# Designing a minibinder against a RidA family protein

We began with a 92-residue minibinder lying along the edge of a strand in its target, a RidA family protein.

Target sequence: MSRITIITDGAPQPVGPYSQGIKAENLVFVSGQIALDPETGKLIDGDIKEQTQRALKNVESVLTAGNSSLDGAVKVTVYLSDIADFPIVNDVFGEFFSKQPPAREAVQVAGLPKGAKIEISAIGLARS

Starting design: NNLSPEEIARLAAERFLKYFFKMLDEALSAVKEAPPDADPEEVLLVRFKKSYVDLDDFLRKTRERAKERGLKVNFEVEEIGEDVFVEIRLTR

The binder's first strand paired with the target's, with backbone hydrogen bonds from binder V43, L45 and R47 to target T5, I7 and D9. Binder R47 also made a salt bridge with target D9, and binder K49 made a backbone hydrogen bond to the same aspartate. From the binder's first helix, F16, Y19, F20 and M23 gathered around target I7. Binder I8, A12, R15 and Y52 met target E39 in a loop.

All structures and outcomes here were computed, not measured, so any effect on binding is a prediction that may be mistaken. Each round was compared with the parent sequence, the best design up to that point.

## 1. R15→Q, M23→Q and F48→D

The binder with R15→Q, M23→Q and F48→D underperformed in silico. In the parent sequence, R15 had hydrogen-bonded to the backbone of target E39, M23 had rested on target I7, and F48 had grazed target D9. None of the replacements held a lasting contact, and the binder sat differently. With all three made together, the loss could not be pinned on one.

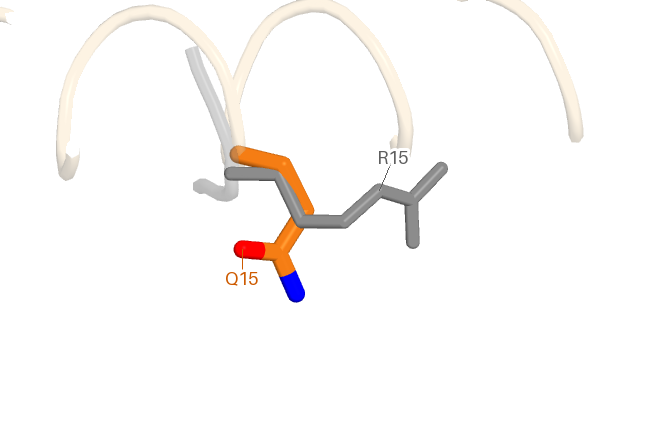
R15→Q, with the old binder laid onto the new pose and no target residue near enough to draw; in the close-ups, old side chains are gray, new ones orange and target residues blue. In every panel, a dashed line is a polar contact in that particular model; a bond that most other predictions lack is treated as absent in the text.

## 2. F85→Y

F85→Y, in the binder's third strand, left the score about level. Both rings only brushed T64 and A65 in a target helix, so the added hydroxyl apparently had little to offer.

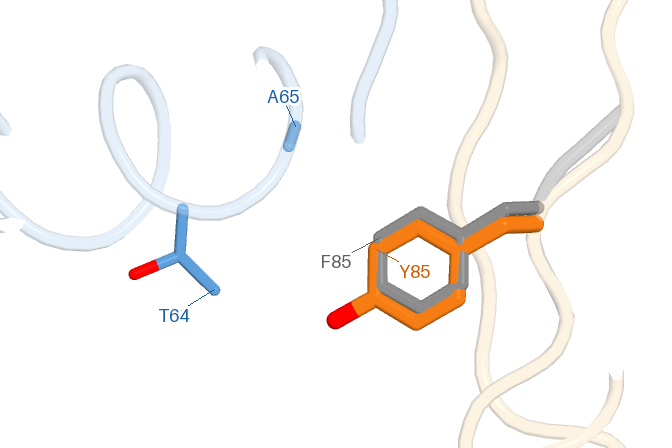
F85→Y beside target T64 and A65.

## 3. L45→I, V46→P and R47→Q

For L45→I, V46→P and R47→Q together, the predicted effect was strongly negative. These binder residues had formed the middle of the pairing strand, against target I4 through D9, and no reliable placement emerged without them. Proline lacks an amide hydrogen and restricts the backbone, which made it a plausible culprit, though it was never tested alone.

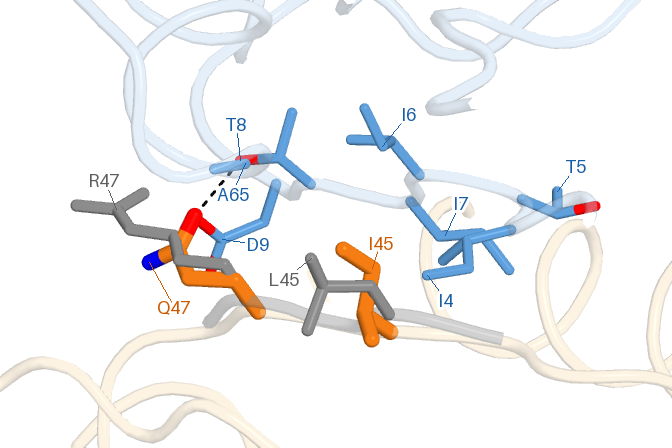
L45→I and R47→Q with target I4 through D9 and A65.

## 4. R15→H, L45→M and E87→M

The combination of R15→H, L45→M and E87→M performed much like the parent sequence. Binder H15 leaned on target Q13, giving up the arginine's bond to target E39. Binder M45 kept the strand pairing and touched target I4 and G66, though no longer I6, while position 87 stayed out of contact. Binder R47 traded its salt bridge with target D9 for a backbone hydrogen bond to target T8, suggesting that the charge pair was replaceable.

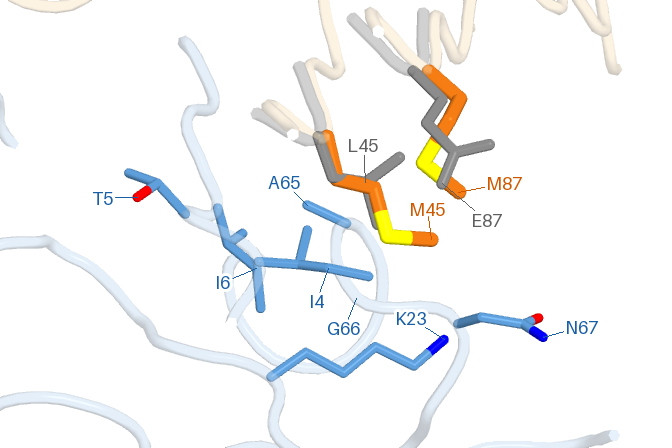
L45→M and E87→M, with target residues including I4, I6, A65 and G66.

## 5. L45→A

L45→A was superior by the score and was carried into the new parent sequence. The binder's leucine had pressed against target I4, I6 and G66. Alanine gave up that packing but preserved the backbone hydrogen bonds to target T5 and I7. Fewer contacts do not themselves explain a gain, but a small side chain may have let the strands settle together more comfortably.

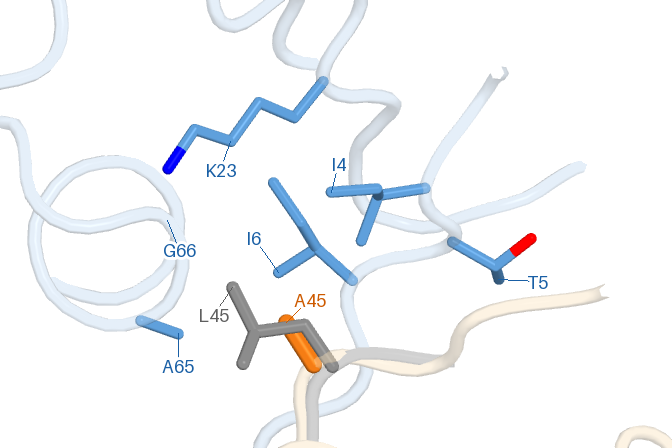
L45→A facing target I4, T5, I6, A65 and G66.

## 6. F48→D

F48→D, this time alone, underperformed badly in silico. In the parent sequence, the binder's ring lay against target D9. The aspartate found no stable partner, and the binder took up another position. Repulsion between two carboxylates was a reasonable inference, and it might also have contributed in round 1.

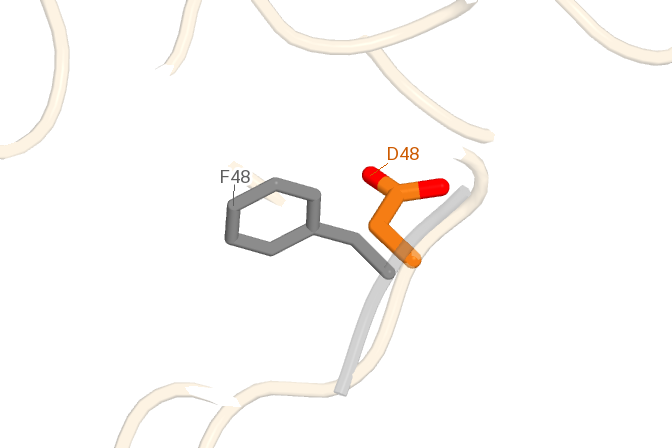
F48→D, with the old binder overlaid on the new pose and no target residue within drawing range.

## 7. F48→N

With F48→N, the predicted effect was essentially neutral. The asparagine only skimmed target D9, but binder Y52 now reached that residue. Binder R47 exchanged its salt bridge and its packing on target T8 for a backbone bond to T8 and contact with target T64. Binder Y19 lost a bond it had been making to the backbone of target Y18. Since asparagine is nearly aspartate's size, round 6 probably reflected added charge more than the missing ring.

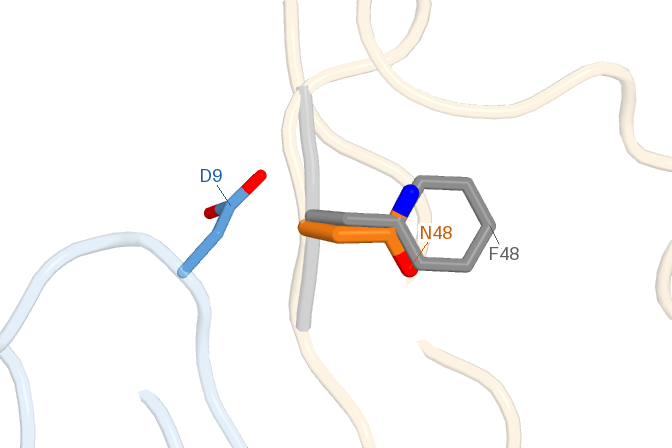
F48→N next to target D9.

## 8. F16→Y, L44→M and R47→V

Together, F16→Y, L44→M and R47→V were far inferior by the score. Binder F16 had covered target I7, T8, D9 and Q13, L44 had lain over target T5 and I7, and R47 had anchored the strand at target I7 through D9. In the altered pose, none of the three positions stayed engaged. Helix and strand had been changed at once, leaving the cause unresolved.

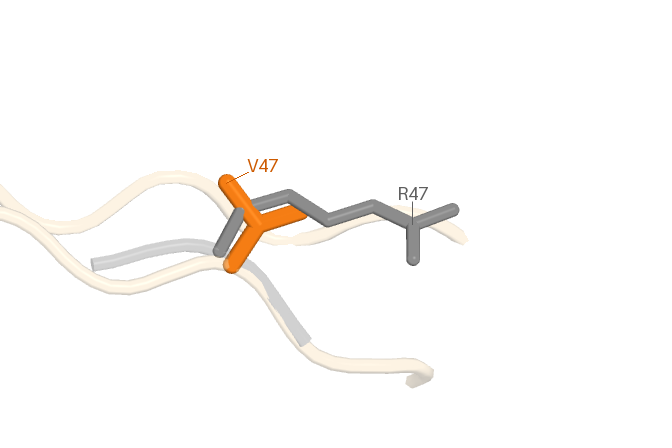
R47→V, with the old binder superimposed on the new pose and no target residue close enough to show.

## 9. I8→V

I8→V made no appreciable difference in silico. Near the start of the binder's first helix, valine rested against target E39 as isoleucine had, so the extra carbon seemed dispensable.

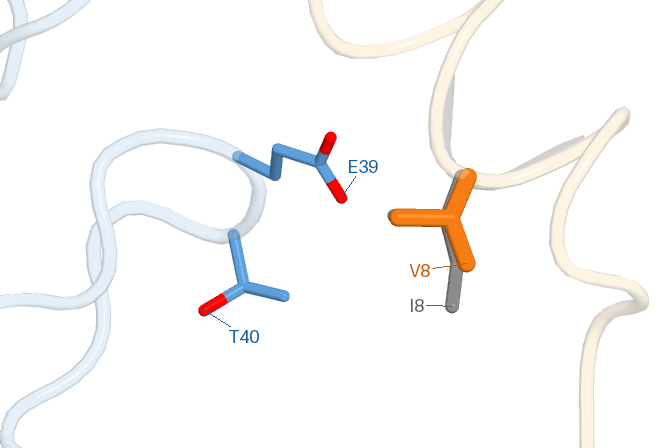
I8→V near target E39 and T40.

## 10. Y19→L

The predicted effect of Y19→L was negative. The binder's tyrosine had spanned target I7 and P14 and hydrogen-bonded to the backbone of target Y18. Leucine kept P14 and picked up target Q13, but lost both I7 and the bond. New packing of binder F85 on target A65 did not compensate. As the bond had vanished harmlessly in round 7, the ring's reach to I7 may have mattered more.

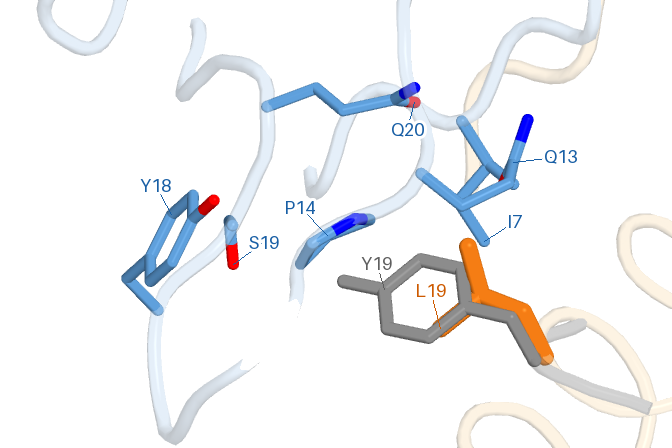
Y19→L among target I7, Q13, P14 and Y18.

## 11. F16→V

F16→V proved far inferior by the score. Valine still touched target D9 and Q13, but no longer reached I7 and T8. The losses spread: binder L44 left target I7, R47 left target A65, and Y52 lost its hydrogen bond to target E39, although binder F85 gained packing on A65. The large ring appeared to seat the helix against the target strand in a way that a short, branched side chain could not.

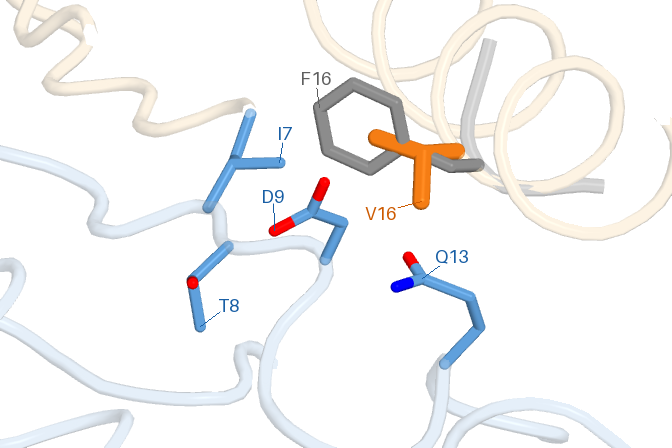
F16→V against target I7, T8, D9 and Q13.

## 12. R47→N

R47→N outperformed the parent sequence in silico and took its place. The binder's asparagine retained the backbone bonds to target I7 and D9 and the packing on target T8 and A65. It replaced the salt bridge to D9 with a hydrogen bond to T8. Binder A45 also gained contact with target I6, and F85 with target A65. A compact amide may have suited the threonine while allowing a closer fit than the long, flexible arginine did.

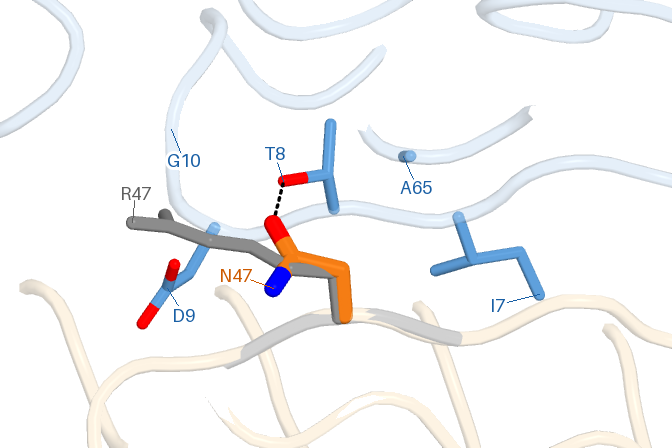
R47→N alongside target I7, T8, D9 and A65.

## 13. A9→M, R15→Y and A45→D

A9→M, R15→Y and A45→D had a sharply negative predicted effect. Binder position 9 was out of contact before and after. Y15 did not replace the arginine's bond to target E39, D45 lost the strand pairing and the contact with target I6, and the pose changed. Burying a carboxylate beside that isoleucine would likely be costly, but its share of the loss was not isolated.

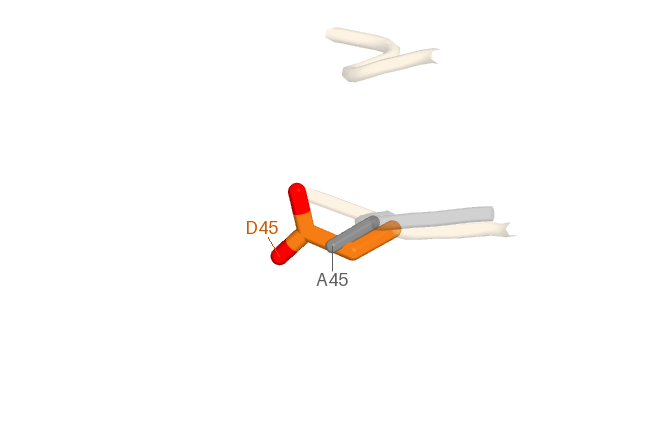
A45→D, with the old binder placed on the new pose and no target residue near enough to appear.

## 14. L44→H

L44→H came out roughly even by the score and was not kept in this round. The binder's leucine was by now touching only target T5, whereas histidine reached both T5 and I7. Meanwhile, binder A45 lost target I6 and V46 lost target I7, so the gain and losses may have cancelled.

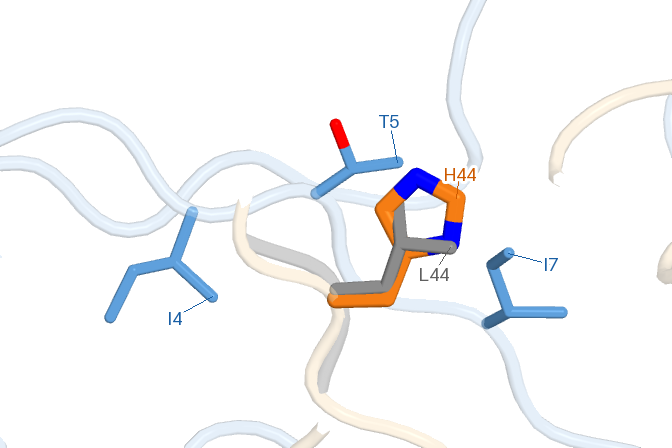
L44→H over target I4, T5 and I7.

## 15. A9→K, K49→A and F85→W

The binder carrying A9→K, K49→A and F85→W was inferior by the score. Its position 9 remained off the interface, and A49 preserved the backbone hydrogen bond to target D9. W85 only grazed target T64 and A65, where phenylalanine had been packing, and binder A45 lost target I6. A poorly fitting indole, or one less positive charge near D9, could have been responsible; this round could not separate the changes.

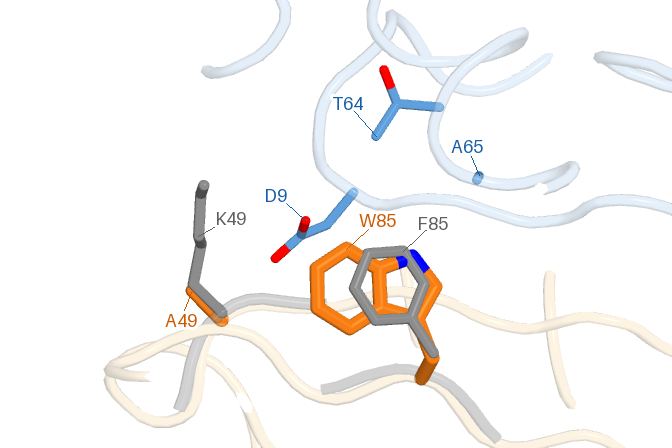
F85→W and K49→A with target D9, T64 and A65.

## 16. E76→K

For E76→K, the predicted effect was negligible. This position in the binder's second strand had no lasting contact with the target in either form, which probably explained why reversing its charge mattered so little.

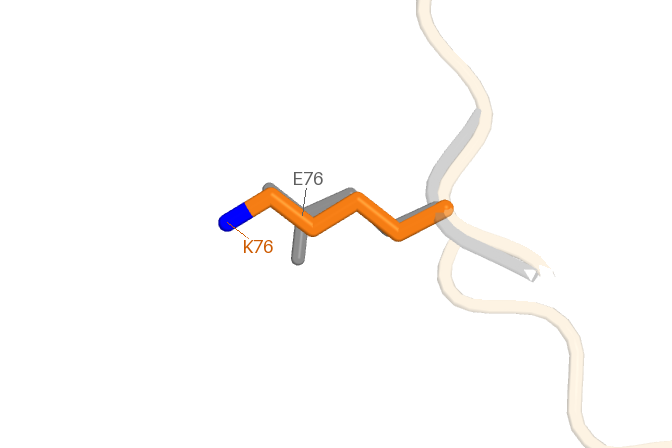
E76→K, with no target residue close enough to draw.

## 17. M23→S, L44→H and Y52→K

M23→S, L44→H and Y52→K together outperformed the parent sequence in silico, and all three were carried forward. In the binder's loop, K52 formed a salt bridge with target E39, replacing the tyrosine's hydrogen bond and packing. Binder S23 only brushed target T5 and I7, where methionine had lain against I7. Binder H44 again covered T5 and I7, with the same losses at binder A45 and V46 as in round 14.

Because L44→H alone had been neutral, the gain probably involved the other changes. The new charge pair was an attractive explanation, but serine might also have made room for histidine.

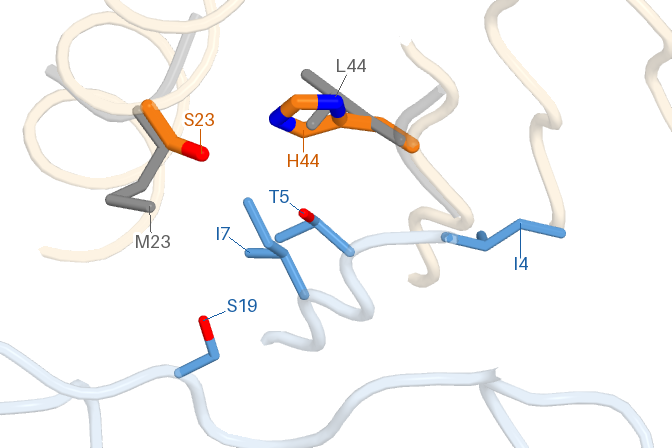
L44→H and M23→S near target I4, T5, I7 and S19.

## 18. A12→V

A12→V underperformed in silico. The binder's valine still touched target E39, as alanine had, but the salt bridge from binder K52 to that glutamate disappeared. The bulkier, branched side chain may have disturbed the arrangement that the charge pair needed.

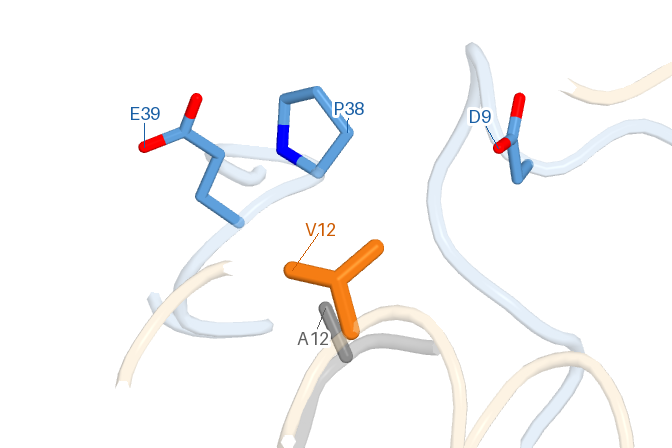
A12→V beside target D9, P38 and E39.

## The final design

The best design came from round 17 and carried M23→S, L44→H, L45→A, R47→N and Y52→K. It was far superior to the start by the score, and its interface was predicted with confidence.

Final sequence: NNLSPEEIARLAAERFLKYFFKSLDEALSAVKEAPPDADPEEVHAVNFKKSKVDLDDFLRKTRERAKERGLKVNFEVEEIGEDVFVEIRLTR

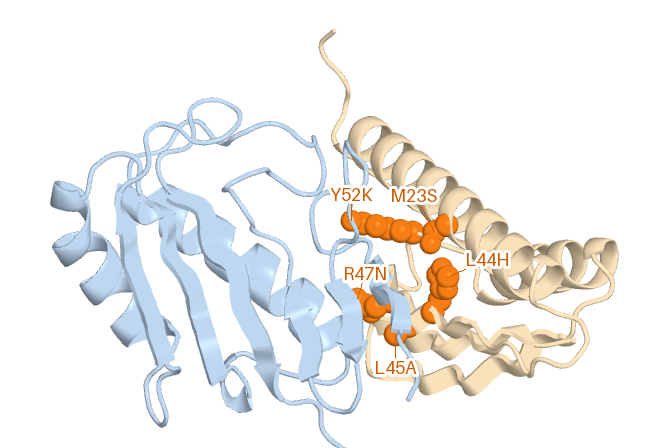
The whole final complex, with the target pale blue, the binder pale orange and the side chains that differ from the start as orange spheres.

## What this target wants from a binder

The predictions favored an intact strand pairing, with binder positions 43, 45, 47 and 49 making backbone bonds along target T5 through D9. Alanine was preferred at 45, and asparagine, hydrogen-bonded to target T8, at 47. Histidine at 44 covered target T5 and I7, though it brought no gain alone.

On the binder's helix, they favored phenylalanine at 16 and tyrosine at 19, both reaching target I7, with serine accommodated at 23. Around target E39, the best arrangement combined a small alanine at binder 12, arginine at 15 bonding to the backbone, and lysine at 52 pairing with the carboxylate. Binder F85 added contact with target T64 and A65.

The clearest things to avoid in the binder were aspartate at 48 beside target D9, smaller aliphatic replacements for the rings at 16 and 19, and extra bulk at 12. Proline at 46 and aspartate at 45 were also suspect, although each was seen only alongside other changes.